# Design review: a minibinder against a receiver domain protein

The starting design is a 91-residue minibinder that lays two helices across its target, Cyclic-phosphate processing Receiver domain-containing protein. Every structure and outcome here is computed, with no assay behind it.

Target sequence: MLCIGRIFKLERESKMNVYMDDQRSCPFGYVSATTVECALQMVRNYDVNILSLDFNMGWRAKNGLDFVEAFCTEGLYVNEIHLHTNDVIGMHKMKQRMDKGKEEGEINPHLVVKYVGS

Starting design: NLITLSPAQARRKMARNKDLMDARFENFKEKVKKAKSEEEILALKERYEEIVDGARAVVEKLDSKEVKDNFEDLQKDFNKKMDITIKEALA

Predicted structure:
């Protein structure tokens, strides 16, 4: 399935919200990304408003910390990040990595990160 | 796979690239003011070159000459500003 095809339908809309989760249903008003790579492609190529991240993305798959590492090292931009994982350790590691990225100038120092749970 | 951007998407991407580069430069300046040695300042320059190179790698994969050219100009300007800041700090 081509990740880009879903995004094409949304070009008329002023805002794009992305929900990265391998299992849960995407909330209304969000575009689903069922893998880390799909979510990265969306953020690399489009102006994403809210990016909602899980930590556990499935067996043998890249996880939410892998996403955040790439997000930081690639200097990617979204307006706001929500952490919707129930994995407290994974959530902390993702937040800590983004805090480092903000401190070092890798990513927007004013990036809003909210814990919202699943 | 190359991603083709609409004119509006390209404009937004360039605006975000500029905003982020401006924020990075302000962050760099703040760190240079707190640095305690020439060695630390030169390490900061190398680190920020690495950060911008990481962002450039993503931009280079986009199918938009305009966005790529704009980023090249932003990077050249950023590097020039870093060099000026370093020279002033070591004077």
């Amino acid at each position: 399935m081509l990740c880009i095809g879903r995004i094409f339908k949304l070009e008329r809309e002023s805002k794009m919200n992305v929900y990265m989760d391998d299992q849960r249903s995407c909330p209304f008003g969000y575009v689903s990304a069922t893998t880390v790579e799909c979510a990265l492609q969306m953020v690399r190529n489009y102006d994403v408003n809210i990016l909602s991240l899980d930590f556990n993305m499935g067996w043998r798959a890249k996880n939410g910390l892998d996403f955040v590492e790439a997000f930081c090292t690639e200097g990617l931009y979204v307006n706001e990040i929500h952490l919707h994982t129930n994995d407290v350790i994974g959530m902390h590691k993702m937040k800590q990595r983004m805090d480092k990225g903000k401190e070092e100038g890798e990513i927007n120092p004013h990036l809003v990160v909210k814990y919202v749970g699943s | 796979n190359l991603i083709t951007l609409s004119p509006a998407q390209a404009r937004r991407k360039m605006a975000r690239n500029k905003d982020l580069m401006d924020a990075r430069f302000e962050n760099f300046k703040e760190k240079v003011k707190k640095a305690k040695s020439e060695e630390e300042i030169l390490a900061l320059k190398e680190r920020y070159e690495e950060i911008v190179d990481g962002a450039r790698a993503v931009v280079e994969k986009l199918d938009s000459k305009e966005v790529k050219d704009n980023f090249e100009d932003l990077q050249k300007d950023f590097n020039k500003k870093m060099d000026i800041t370093i020279k002033e700090a070591l004077a």

On binder helix 1, Arg12 and Arg16 form salt bridges with target Asp47, and Lys31 forms one with target Glu103. Binder Lys13 and Arg24 hydrogen-bond to the target backbone, while Leu20 and Ala23 rest on the target loop from Ile107 to Pro109.

On binder helix 2, Arg47, Tyr48 and Ile51 meet the region of target Glu104 and Glu106, and Val58 sits among target Arg44, Glu74 and Leu76. Each mutant is compared with its parent, the best design up to that point.

## 1. Lys13Tyr

Binder Lys13, in helix 1, hydrogen-bonds to the backbone of target Arg44. With Lys13Tyr introduced, predicted affinity falls, and the parent stays.

Tyrosine keeps that bond, and binder Ile51 gains contact with target Glu104, so the contacts do not explain the loss. A flexible, charged amine may suit these backbone carbonyls better than a phenol does.

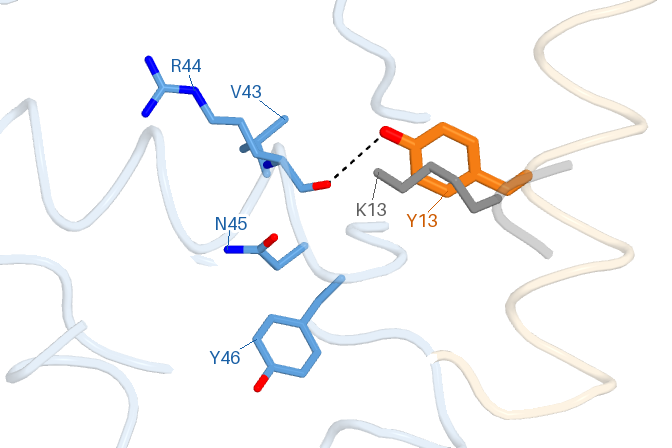
Lys13Tyr, with the old side chain gray, the new one orange, and target Val43 to Tyr46 blue. Throughout, dashed lines are the polar contacts of just the one model drawn; the text counts only contacts that most of the models share.

## 2. Arg16Lys + Ala55Asn

Binder Arg16, in helix 1, pairs with target Asp47 and leans on Tyr77, while binder Ala55, in helix 2, only grazes target Thr73 and Glu74. Modelled in complex, this mutant appears to bind more strongly and becomes the parent.

Lys16 keeps both contacts and adds a hydrogen bond to target Asn79. Asn55 bonds to the backbone of target Glu74 and rests on Gly75. The added polar contacts plausibly help, though this mutant alone cannot divide the credit.

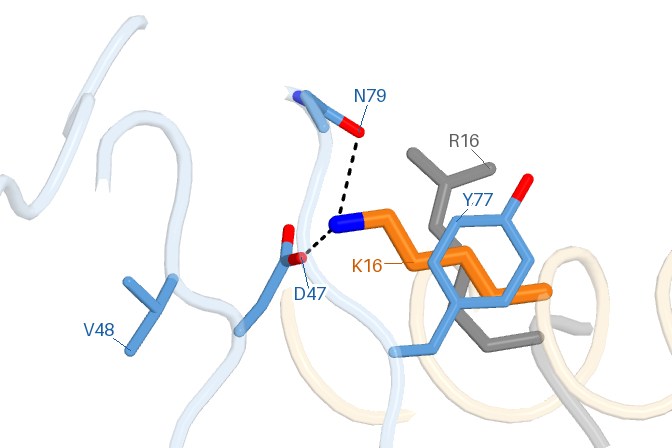
Arg16Lys beside target Asp47, Val48, Tyr77 and Asn79.

## 3. Leu5Ser + Gly54Arg

Leu5, in the binder's N-terminal loop, brushes target Asn45 and Tyr46, and Gly54, in helix 2, scarcely reaches target Thr73 and Glu74. The pair is predicted to bind better, and both replacements are carried forward.

Ser5 makes no lasting contact, but Arg54 bonds to the backbone of target Thr73 and forms a salt bridge with Glu106. Binder Ser6 and Arg12 also engage target Arg12, and binder Gln9 bonds to target Asp47. Either the new charge or a resettled N-terminal region could be responsible.

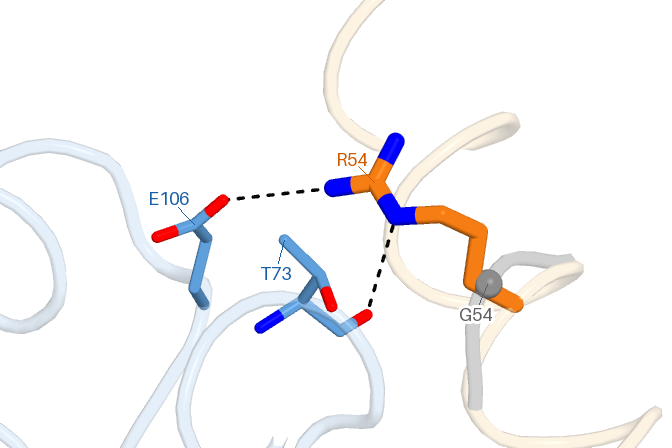
Gly54Arg with target Thr73 and Glu106.

## 4. Val58Lys

Binder Val58, in helix 2, nestles against target Arg44 and Glu74. The computed call for Val58Lys is that binding is sharply down, so the parent stays.

Lysine touches target Glu74 and Leu76 but leaves Arg44, and binder Gln9 and Lys13 lose bonds to the target backbone. A long, charged side chain probably fits poorly where compact valine sits, disturbing helix 1 as well.

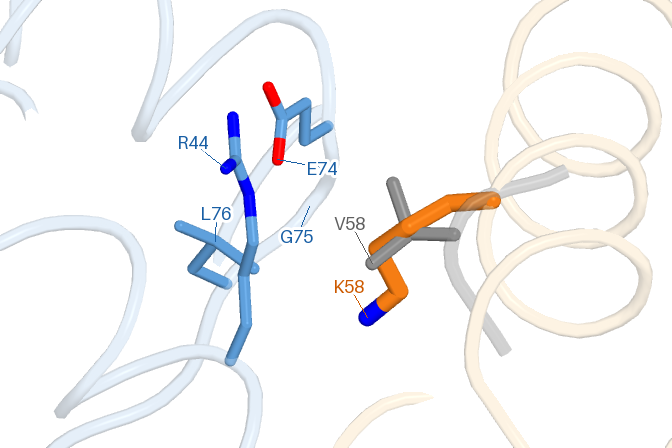
Val58Lys among target Arg44, Glu74, Gly75 and Leu76.

## 5. Ile3Leu + Lys31Asn

Binder Ile3, in the N-terminal loop, lies against target Ile4 and Tyr46. Binder Lys31, in helix 1, holds target Glu103 through packing, a salt bridge and a backbone hydrogen bond. With both replaced, predicted affinity holds steady, and neither replacement is kept.

Leu3 retains target Tyr46, and Asn31 retains only the backbone bond, suggesting that this salt bridge contributes little.

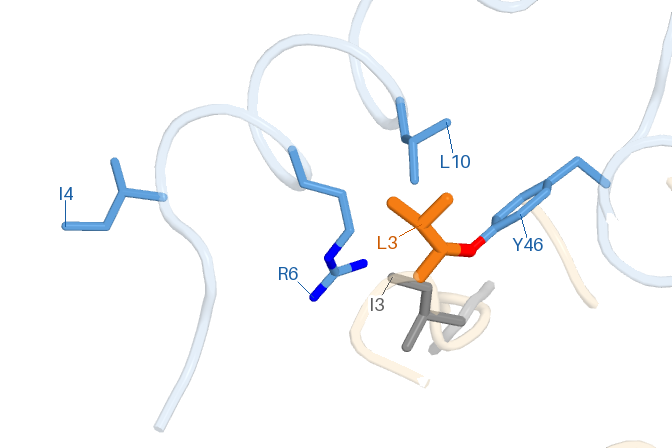
Ile3Leu near target Ile4, Arg6, Leu10 and Tyr46.

## 6. Lys16Arg

Binder Lys16 pairs with target Asp47, rests on Tyr77 and bonds to Asn79. The modelled return to arginine seems no different as a binder, and lysine stays.

Arginine still lies against target Asp47 and Tyr77 but lacks the salt bridge and the Asn79 bond. Since undoing Arg16Lys costs so little, Ala55Asn is the likelier source of the gain in mutant 2.

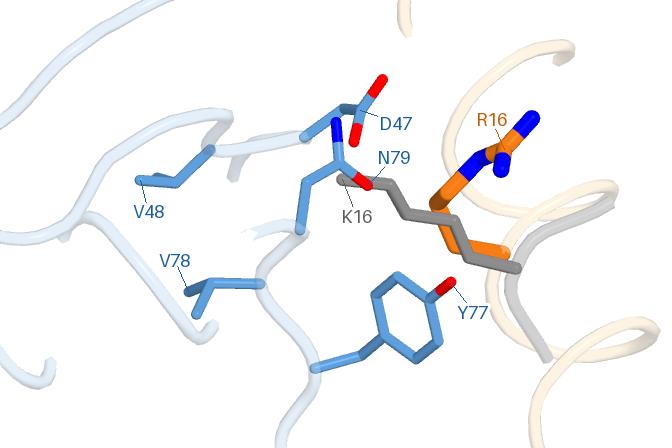
Lys16Arg beside target Asp47, Tyr77 and Asn79.

## 7. Leu2Glu + Lys31Arg

Leu2, near the binder's N-terminus, has no settled target partner, whereas Lys31 engages target Glu103. This mutant is expected to bind about as well as the parent, which stays.

Glu2 only skims target Met1, and Arg31 hardly reaches target Glu103 and Glu104. The lysine's contacts again look dispensable.

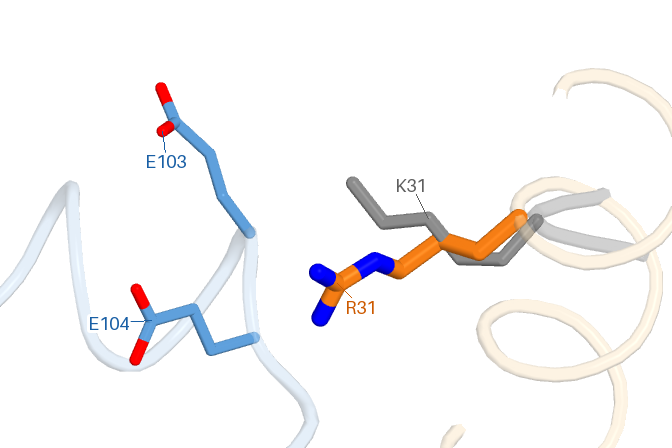
Lys31Arg near target Glu103 and Glu104.

## 8. Tyr48Asn + Val58Asn

In binder helix 2, Tyr48 rests on target Gly105, and Val58 on target Arg44 and Glu74. Predicted binding for the pair is far down, and both replacements are dropped.

Asn48 loses steady contact. Asn58 still touches target Arg44 and hydrogen-bonds to Glu74, while binder Lys16 loses its bond to target Asn79. A penalty for polarity at position 58 would agree with Val58Lys, but losing the ring at 48 may also matter.

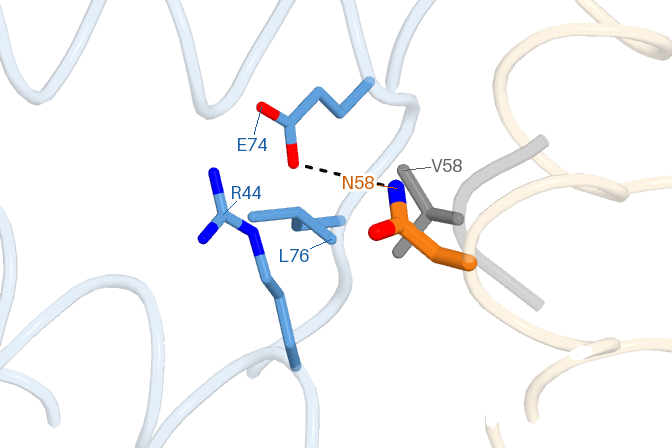
Val58Asn among target Arg44, Glu74 and Leu76.

## 9. Asn1Leu + Lys31Ser

The binder's first residue, Asn1, makes no consistent contact, and Lys31 pairs with target Glu103. With these replacements introduced, computed affinity is essentially unchanged, and the parent stays.

Neither new residue holds the target. Binder Asn27 gains a backbone bond to target Lys102 and contact with Pro109, and binder Asn55 bonds to target Gly75. These may compensate, or there may be little loss to offset.

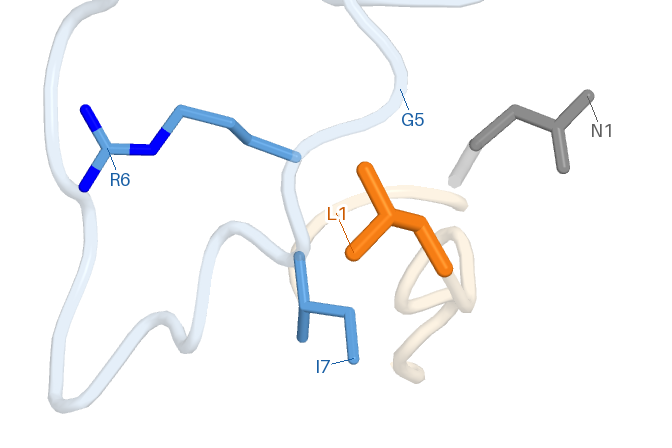
Asn1Leu near target Gly5, Arg6 and Ile7, with the old binder laid onto the new pose.

## 10. Ile3Asp + Arg54Lys

Binder Ile3 touches target Ile4 and Tyr46, and binder Arg54 links the backbone of target Thr73 with the carboxylate of Glu106. In the modelled complex, the mutant looks about as strong as the parent and is not adopted.

Asp3 merely brushes target Tyr46, as Lys54 does target Thr73 and Glu74. Apparently neither a hydrophobic residue at 3 nor arginine's particular bonds at 54 are essential.

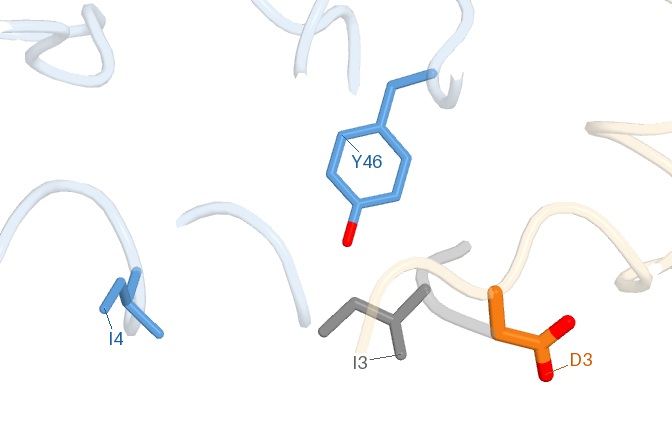
Ile3Asp beside target Ile4 and Tyr46.

## 11. Ile3Met + Arg54Lys

The same binder residues change: Ile3, against target Ile4 and Tyr46, and Arg54, bonded to target Thr73 and Glu106. The mutant is predicted to bind about the same, so the parent stays.

Met3 moves onto target Phe8, and Lys54 again makes only glancing contact. With leucine, aspartate and methionine all tolerated, binder position 3 seems peripheral.

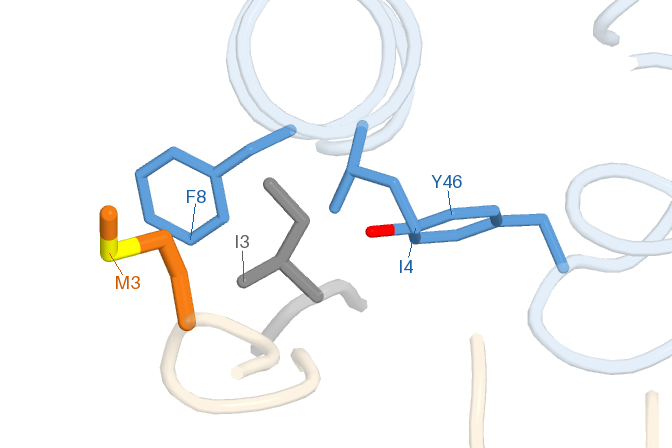
Ile3Met with target Ile4, Phe8 and Tyr46.

## 12. Lys13Gln + Ala23Val

In binder helix 1, Lys13 bonds to the backbone of target Val43 and Arg44, and Ala23 sits against target Pro109. The computed verdict is a steep drop in binding, and neither replacement is kept.

Gln13 has no stable contact, Val23 still meets target Pro109, and binder Lys31 loses its backbone bond to target Glu103. Losing the lysine's amine is a plausible cause, given Lys13Tyr, though branched valine could also crowd the proline.

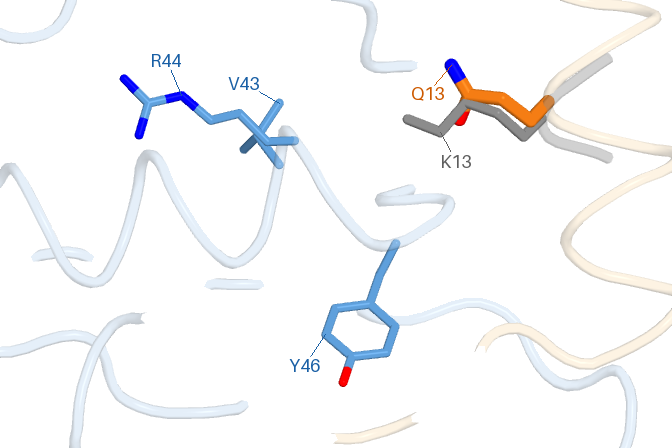
Lys13Gln near target Val43, Arg44 and Tyr46.

## 13. Tyr48Phe

Binder Tyr48 rests on target Gly105, its original bond to the backbone of target Glu104 absent since mutant 3. With Tyr48Phe introduced, predicted affinity rises, and this becomes the parent.

Phe48 only grazes target Glu104 and Gly105, and some contacts elsewhere disappear, so the contacts do not account for the gain. One possibility is that removing a hydroxyl with no target partner lowers the cost of shedding water on binding.

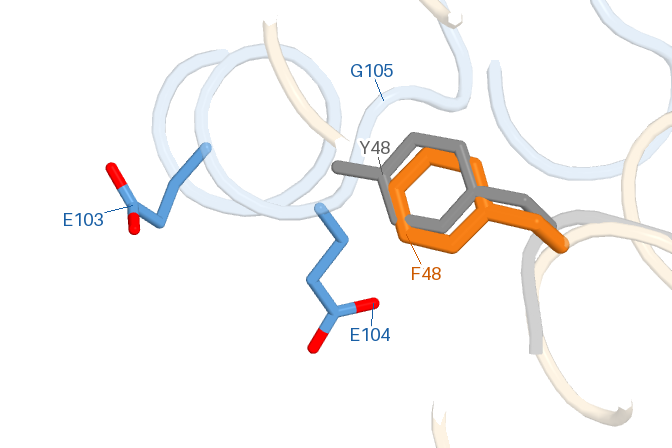
Tyr48Phe beside target Glu103, Glu104 and Gly105.

## 14. Lys16Gln + Asn27Gln

In this parent, binder Lys16 engages target Asp47, Tyr77, Asn79 and the Val48 backbone. Asn27, further along helix 1, bonds to the backbone of target Glu103. As modelled, the mutant appears a far weaker binder, and the parent stays.

Its placement on the target is too uncertain to read contacts from. Since lysine and arginine both serve at 16, losing the positive charge beside target Asp47 is a reasonable suspect, but Asn27Gln cannot be cleared.

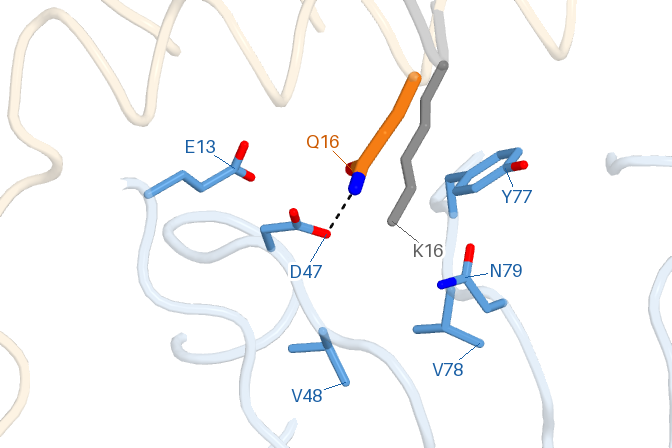
Lys16Gln with target Asp47, Val48, Tyr77 and Asn79.

## 15. Ala23Ile + Leu62Tyr

Binder Ala23 meets target Pro109, and Leu62, in the loop after helix 2, touches target Asn45. This pair is expected to bind much worse and is not carried forward.

Ile23 stays on target Pro109, Tyr62 contacts and hydrogen-bonds to target Gln41 and Arg44, and binder Arg47 regains salt bridges with target Glu104 and Glu106. However, binder Lys13, Lys16 and Arg24 all lose bonds to the target backbone. Added bulk at either site may shift helix 1, costing more than the new contacts return.

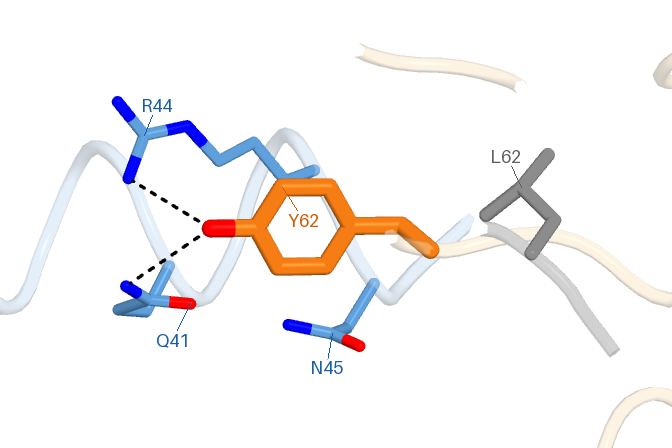
Leu62Tyr near target Gln41, Arg44 and Asn45.

## 16. Lys31Tyr

Binder Lys31 makes a salt bridge and a backbone hydrogen bond with target Glu103. The prediction for Lys31Tyr is that binding is far down, so lysine stays.

No reliable bound arrangement emerges. Because mutants with asparagine, arginine or serine here hold steady, lost lysine contacts are an unlikely explanation. More probably, the bulky, rigid ring is hard to accommodate.

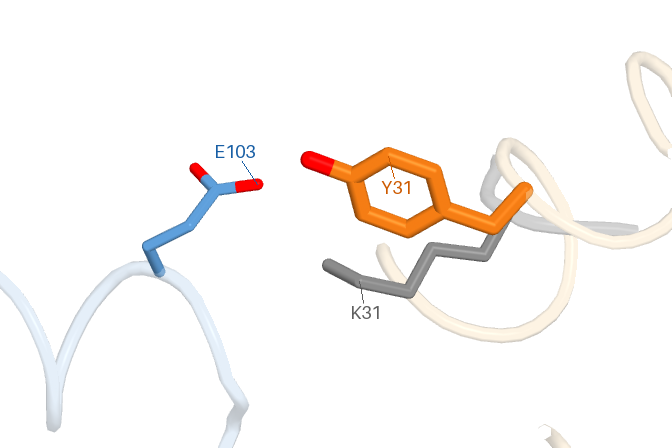
Lys31Tyr beside target Glu103, with the mutant laid onto the parent's pose.

## What this target wants from a binder

The best design is mutant 13, carrying Leu5Ser + Arg16Lys + Tyr48Phe + Gly54Arg + Ala55Asn. It is predicted to bind far better than the start, with a confidently modelled interface.

Final design: NLITSSPAQARRKMAKNKDLMDARFENFKEKVKKAKSEEEILALKERFEEIVDRNRAVVEKLDSKEVKDNFEDLQKDFNKKMDITIKEALA

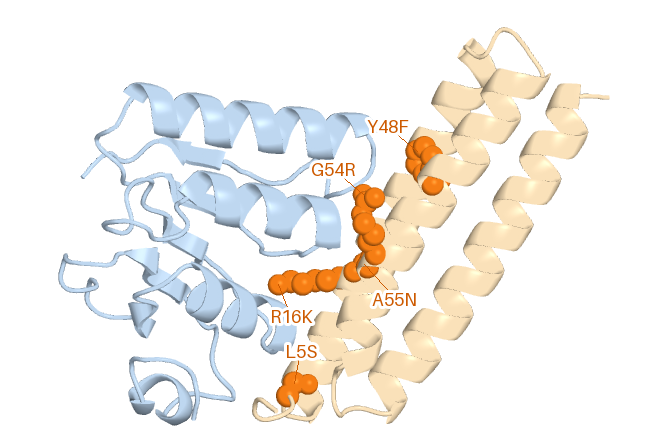
The whole final complex, with the target pale blue, the binder pale orange, and side chains that differ from the start as orange spheres.

The predictions favor a basic face on binder helix 1: lysine at 13 for the backbone of target Val43, Arg44 and Tyr46, and lysine or arginine at 16 beside target Asp47. Binder Arg12 also pairs with that aspartate, Leu20 covers target Gly75, Tyr77 and Ile107, and Arg24 bonds to target Gly105 and Glu106, although no mutant tests these positions.

On binder helix 2, they favor compact, nonpolar valine at 58, asparagine at 55 for the backbone of target Glu74, and phenylalanine over tyrosine at 48. Either arginine or lysine serves at 54. Binder positions 1 to 3 appear permissive, as does 31 for nonaromatic polar residues.

The predictions argue against tyrosine at binder positions 13 and 31, and lysine at 58. On evidence from paired replacements only, they also caution against glutamine at 13, 16 or 27, asparagine at 48 or 58, and extra bulk at 23 or 62. Preserving the fit of helix 1 against the target backbone appears to matter more than adding contacts at the edges.